# Substitutions in a minibinder against a Caballeronia sordidicola protein

The target is a winged helix-turn-helix domain-containing protein from Caballeronia sordidicola.

Target sequence: MSPEAFDWIAAALQGEPQAYGFPGARWTSGTLEQLIERQFGVKYSRVYVRQIVLNLGLSLRLGRRLRE

Starting binder sequence: SEILTLTVGGETIRMPIGDEEQAYRAMTRVIFIILEAMREAAEGEDEDEIITITFGENEFTARVSDEDAVFDALLELIYAIRKALQ

Co-folded model of the target and the binder:
Amino acid sequence: MSPEAFDWIAAALQGEPQAYGFPGARWTSGTLEQLIERQFGVKYSRVYVRQIVLNLGLSLRLGRRLRE
Amino acid sequence: SEILTLTVGGETIRMPIGDEEQAYRAMTRVIFIILEAMREAAEGEDEDEIITITFGENEFTARVSDEDAVFDALLELIYAIRKALQ
Repeated sequence: MSPEAFDWIAAALQGEPQAYGFPGARWTSGTLEQLIERQFGVKYSRVYVRQIVLNLGLSLRLGRRLRE
Repeated sequence: SEILTLTVGGETIRMPIGDEEQAYRAMTRVIFIILEAMREAAEGEDEDEIITITFGENEFTARVSDEDAVFDALLELIYAIRKALQ
């Protein structure tokens, strides 16, 4: 998955699922899979979506680029 | 800053989250501990353990052997932390 796609997903998850047309108040792995498929046209496996979840958790430090 | 609490197998860890660096450290530690617990459950040890995560007013629970529930809880935690850091 490209860095640009990853950054888009990370930003989307800061919003509410309902803003993207998903029912409920919480993101799940299933809703994340659907968001990615709708936005990028790619249907990832369950295992790969889990890896994306882990990377989202670990990216907090990577998202801390030098700020001016 | 808010406190992230992780309880697995009767052991509780408390981690302050007030900025991105603390969030990264806490999240990394949570992921490591949870993955270790899941590996142990897959090997037949402590399959019935409950993972409990609290952060602010949020509480997320999952049986360690229920991988879908574990990853949904992690995703909810990530969302809650990112929202708190806005």

All structures and effects described here are computed, and none has experimental confirmation.

## D72->L, R82->N and K83->H

In this mutant, predicted binding is far weaker than in the parent (the best design so far, here the starting binder). No reliable complex emerges, so the new contacts are unknown. In the parent's helix 2, D72 hydrogen-bonds to target S29, R82 hydrogen-bonds to target S59 and the L56 backbone, and K83 has no persistent partner. Leucine cannot reproduce aspartate's side-chain bonds, one possible cause among several.

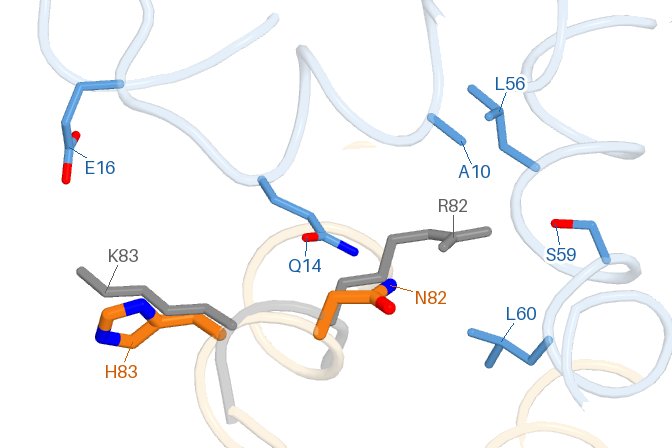
R82->N and K83->H overlaid on the parent's pose near target Q14, L56 and S59, with old side chains gray, new ones orange and target residues blue. Each close-up shows one of several predicted models, with close polar atoms joined by dashes; only those that persist from model to model count as bonds in the text.

## I78->T

The I78->T mutant is predicted to engage the target far less strongly than the parent, again without a trustworthy pose. I78, in helix 2, lies against target V53, L56 and G57. Threonine is smaller and more polar, and this parent may be unable to spare the nonpolar contact.

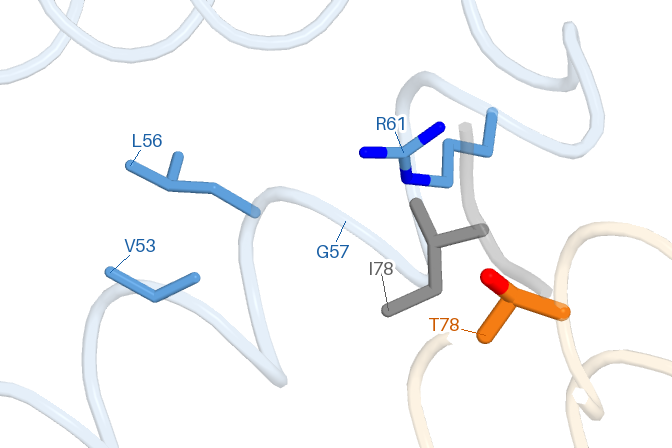
I78->T beside target V53, L56 and G57.

## T28->S, R82->M and Q86->N

This mutant is predicted to bind better and becomes the parent. M82 gives up arginine's hydrogen bonds and rests against target L13, Q14 and L62, a leucine-rich setting that plausibly suits a flexible, nonpolar side chain. In helix 1, S28 only grazes target L58, which T28 contacted more fully. Terminal residue 86 stays marginal to target Q14. No substitution can be credited alone.

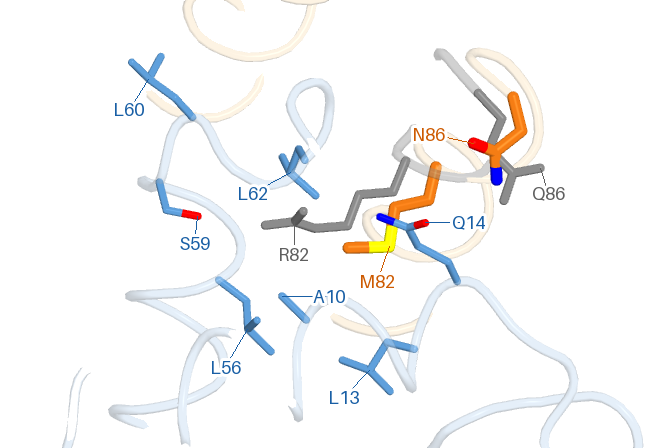
R82->M and Q86->N near target L13, Q14 and L62.

## Y79->I

In the model, Y79->I appears to leave the binder far better at binding, and it is carried forward. Y79, in helix 2, contacts target W27 and hydrogen-bonds to target E16. Isoleucine loses that bond but touches both target W27 and L13. Binder M82 releases L13, while K83 gains target Q14. A compact aliphatic group seems to fit this hydrophobic patch better than a phenol ring.

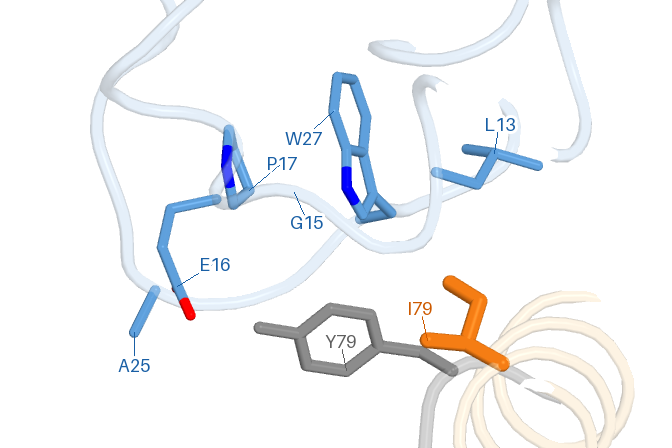
Y79->I near target L13, E16 and W27.

## Y24->A, L75->F and K83->N

The modelled association of this mutant is far weaker than the parent's. F75, in helix 2, adds target L13 and S29 to leucine's partners, W27, T28, L32 and V53. However, binder F71 loses target V53 and D72 loses target T28, suggesting that the ring displaces its neighbours. A24, in helix 1, trades target L58 for L60 and R61, and N83 retains little contact with target Q14.

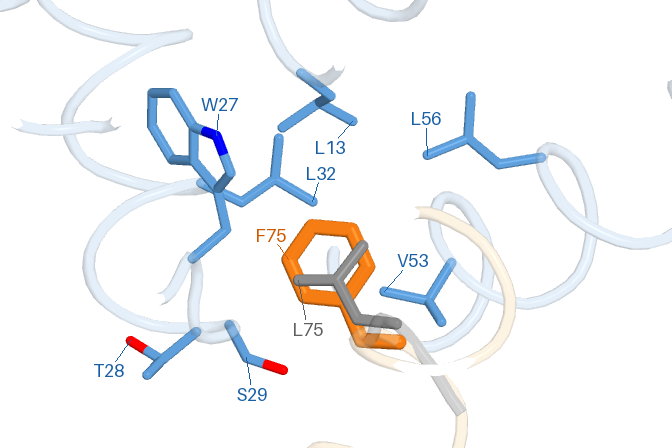
L75->F among target W27, T28, L32 and V53.

## E67->R, L75->F and M82->Q

This mutant is expected to engage the target far less strongly than the parent. R67, in helix 2, replaces a salt bridge to target R50 with a close approach of like charges. Q82 keeps target L60 but loses A10 and Q14. F75 again reaches more target residues while binder D72 loses target T28, and binder I79 and K83 also shed contacts. Repulsion and crowding could both contribute.

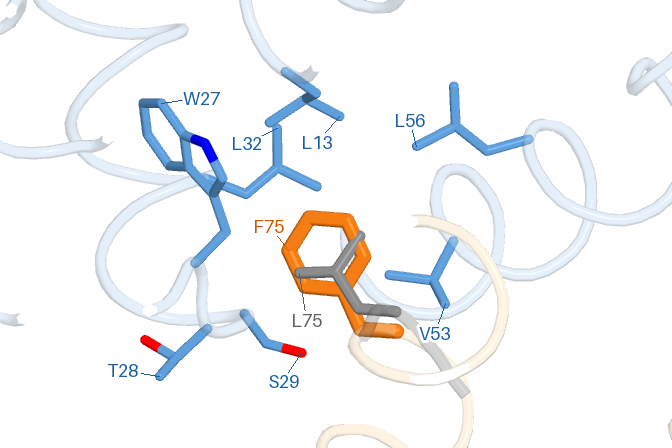
L75->F beside target L13, W27 and S29.

## Y24->R

Y24->R brings no predicted gain or loss, and the parent stays. Tyrosine contacts target L58, whereas arginine lies against target R61. The new contact may offset the lost one and the proximity of two positive charges.

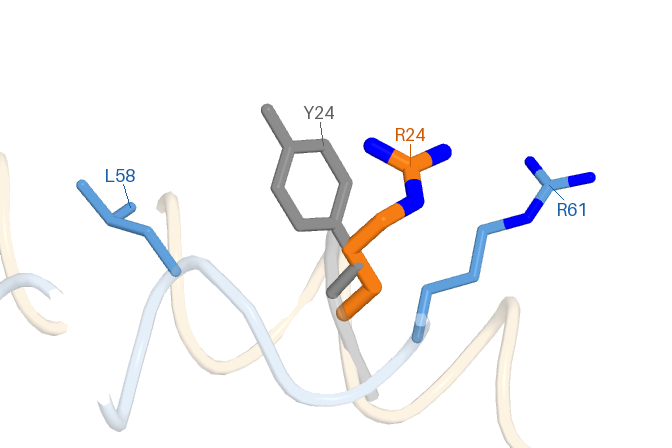
Y24->R near target L58 and R61.

## E20->K, L35->F and F71->A

These substitutions appear to leave the modelled binder far worse at binding. In helix 1, K20 exchanges a salt bridge with target R64 for one with target E68, and F35 improves contact with target L54. In helix 2, F71 covers target R50, V53 and L54, but alanine reaches only R50. Binder I31 also loses L54. Uncovering this hydrophobic surface is a likely cost, though it is not tested alone.

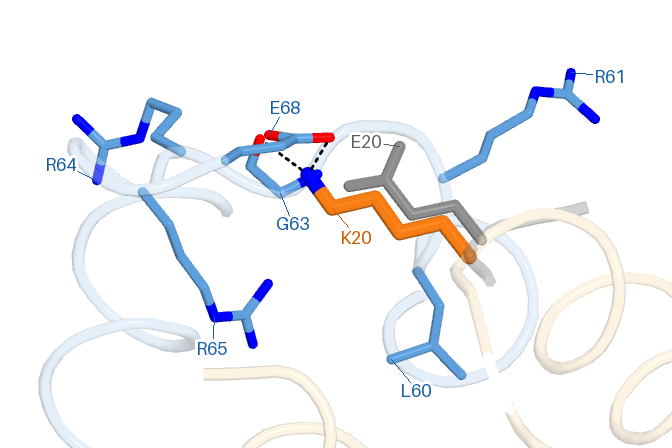
E20->K near target R64 and E68.

## D72->E, I81->T and N86->F

Predicted binding is weaker in this mutant than in the parent. E72 preserves the hydrogen bonds to target S29, but binder F71 loses target V53 and E76 loses its packing against target R26, perhaps because the longer acid shifts helix 2. T81, in the same helix, loses a faint contact with target L60, and F86 only brushes target Q14 and L62.

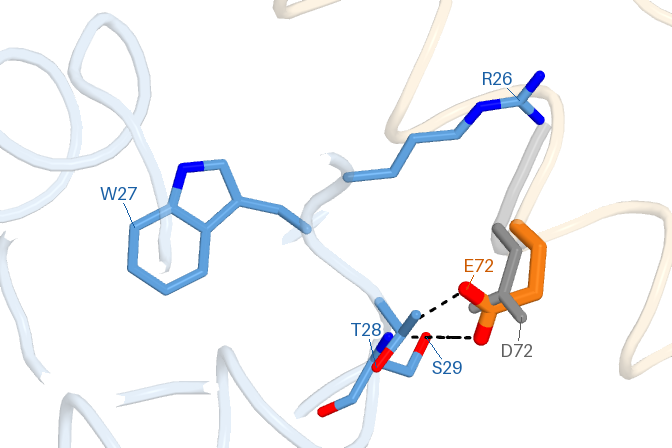
D72->E beside target T28 and S29.

## E20->Y, F71->K and I79->V

This mutant is predicted to engage the target far less strongly than the parent, and its placement is unreliable. It removes the acid paired with target R64 and shortens the side chain against target L13 and W27. Lysine at binder position 71 would also put a positive charge by target R50 and the nonpolar V53 and L54, a probable mismatch.

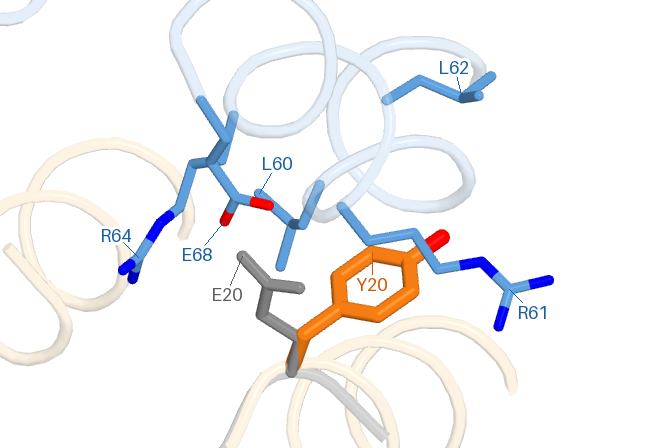
E20->Y overlaid on the parent's pose near target R64 and E68.

## A23->F, L35->I and M82->S

This mutant is dropped, with far worse predicted binding. S82 hydrogen-bonds to target Q14 but lacks methionine's packing against target A10, Q14 and L60. In helix 1, F23 reaches target L62 where alanine skimmed L60, and I35 loses a marginal contact with target L54. The new contacts apparently do not make up for the lost ones.

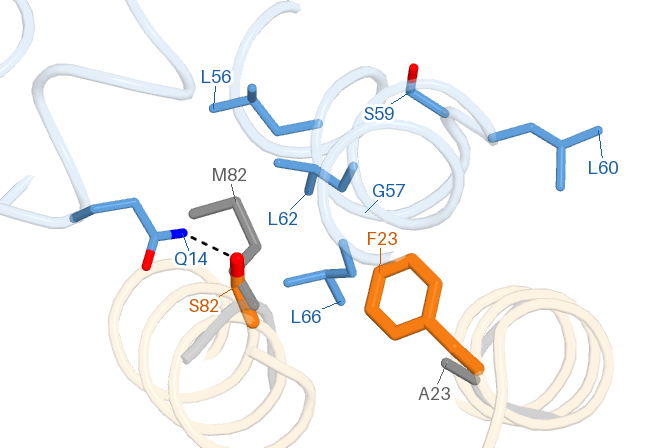
M82->S and A23->F near target Q14, L60 and L62.

## A23->G, Y24->R and I78->T

In the model, this combination appears to improve binding, and it becomes the parent. R24 leaves target L58, contacts S59 and L60, and hydrogen-bonds to the S59 backbone. T78 keeps target L56 and G57 but loses V53. G23, like alanine, hardly meets target L60, and binder M82 gains target R61.

Alone, Y24->R is neutral and I78->T is very damaging in an earlier parent, so their effects seem to depend on context. Smaller residues at binder positions 23 and 78 may let this part of the target settle differently.

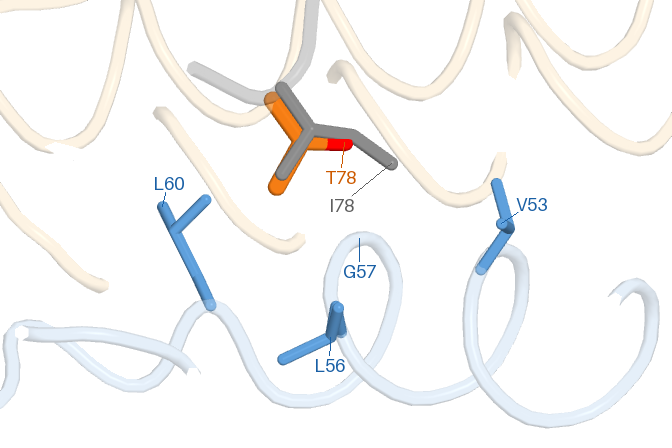
I78->T near target V53, L56, G57 and L60.

## D68->F, F71->Y and L75->M

In this mutant, the computed association is far weaker than in the parent. D68, in helix 2, forms salt bridges with target R46 and R50, whereas phenylalanine merely rests against R46. Y71 loses target V53, and M75 keeps all of leucine's partners. Lost charge pairing is a plausible main cause.

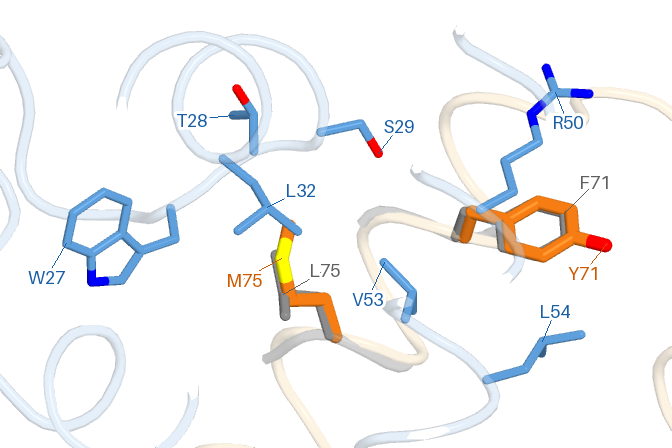
L75->M and F71->Y near target W27, R50, V53 and L54.

## E20->V, R24->F and L85->F

This mutant is expected to bind far less strongly than the parent. F24 returns to target L58, giving up target L60 and the hydrogen bond to S59. V20 touches target R64 instead of L62, and F85, late in helix 2, loses leucine's contact with target L62. Together, these changes may loosen the hold on this target segment.

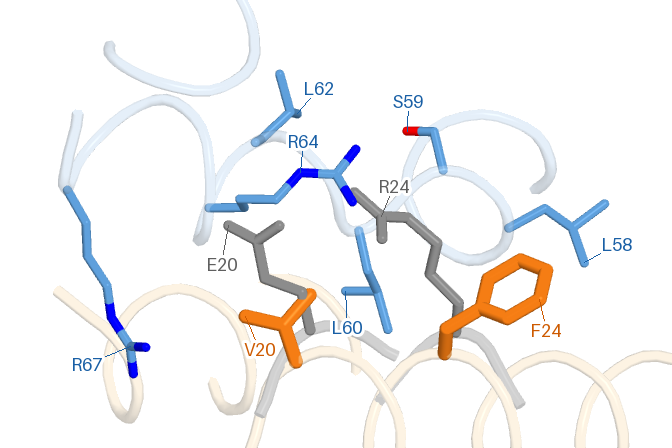
R24->F and E20->V near target L58, S59, L62 and R64.

## D68->M, D72->Y and I81->S

This mutant is also dropped: predicted binding is far worse, with no dependable pose. It removes the aspartates that pair with target R46 and R50 and bond to target S29, as well as the isoleucine against target L60. Losing both polar anchors probably matters, although the individual costs are unresolved.

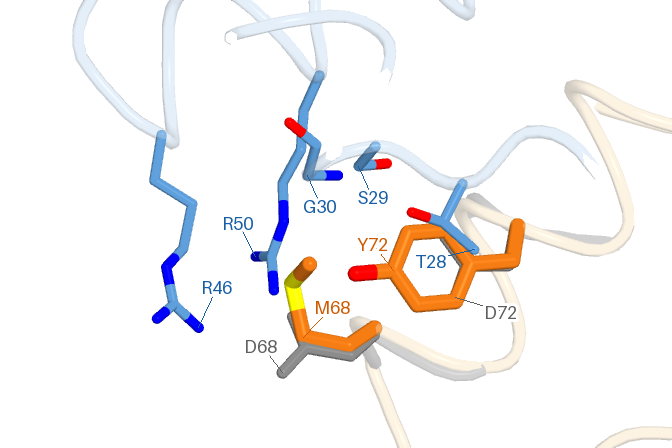
D72->Y and D68->M overlaid on the parent's pose near target S29, R46 and R50.

## I81->Y, K83->T and N86->L

These substitutions appear to leave the modelled binder far worse at binding. Y81 loses target L60, and T83 loses target Q14. In this parent, N86 hydrogen-bonds to target Q14 and the L62 backbone, while L86 makes only glancing contacts. Binder E20, R24 and I31 also lose contacts, suggesting a disturbance that extends to helix 1.

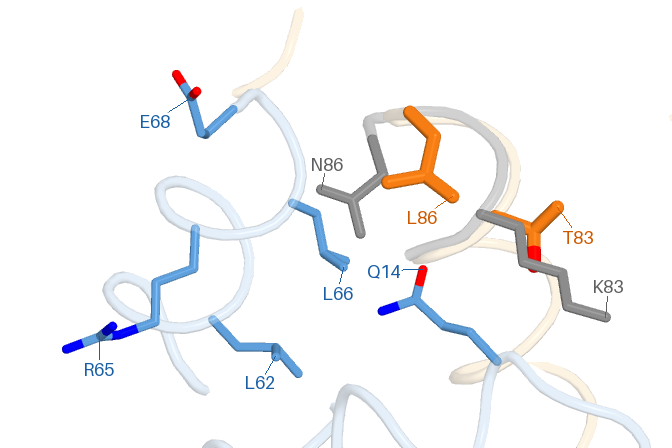
N86->L and K83->T near target Q14 and L62.

## N86->Q

With N86->Q, predicted binding is about as strong as in the parent, which is retained. Glutamine keeps the hydrogen bond to target Q14 but not the one to the L62 backbone, and binder L85 also loses target L62. Those two contacts therefore seem dispensable here.

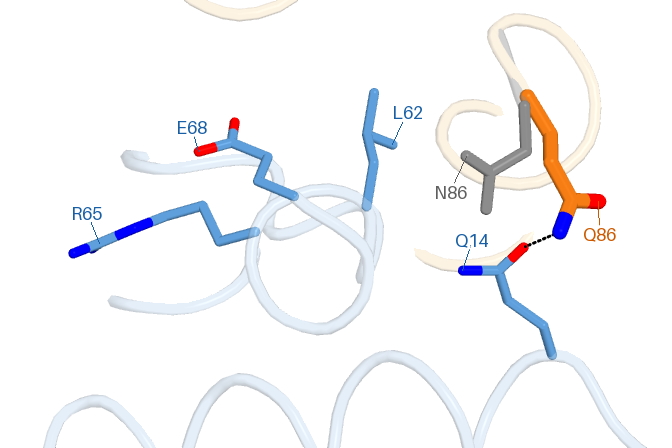
N86->Q near target Q14 and L62.

## What the target wants from a binder

The best design carries A23->G, Y24->R, T28->S, I78->T, Y79->I, R82->M and Q86->N. It has a confidently modelled interface and is predicted to bind far better than the starting binder.

Final binder sequence: SEILTLTVGGETIRMPIGDEEQGRRAMSRVIFIILEAMREAAEGEDEDEIITITFGENEFTARVSDEDAVFDALLELTIAIMKALN

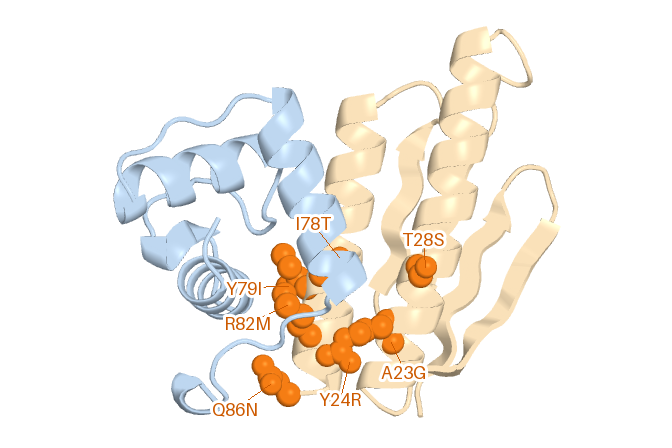
The final complex, with the target pale blue, the binder pale orange and side chains that differ from the start shown as orange spheres.

The predictions favor an interface carried mainly by binder helix 2, with well-fitted hydrophobic side chains. F71 covers target V53 and L54, L75 meets target W27, L32 and V53, and M82 lies by target A10, Q14 and L62. The clearest single gain is isoleucine at position 79, against target L13 and W27.

Acids are favored around this core: binder E67 and D68 for target R50 and R46, D72 for target S29, and E76, never varied, for target R26. In helix 1, binder I31 covers target L54 and L58. Binder R24 and T78 are favored in combination with G23 in the later background, and position 86 accepts either amide beside target Q14.

The predictions argue against positive charge near target R50, removal of the aspartates at binder positions 68 and 72, replacement of F71, a ring at 75 and small or neutral polar residues at 82. These cautions come from mutants with several substitutions, so each remains an inference.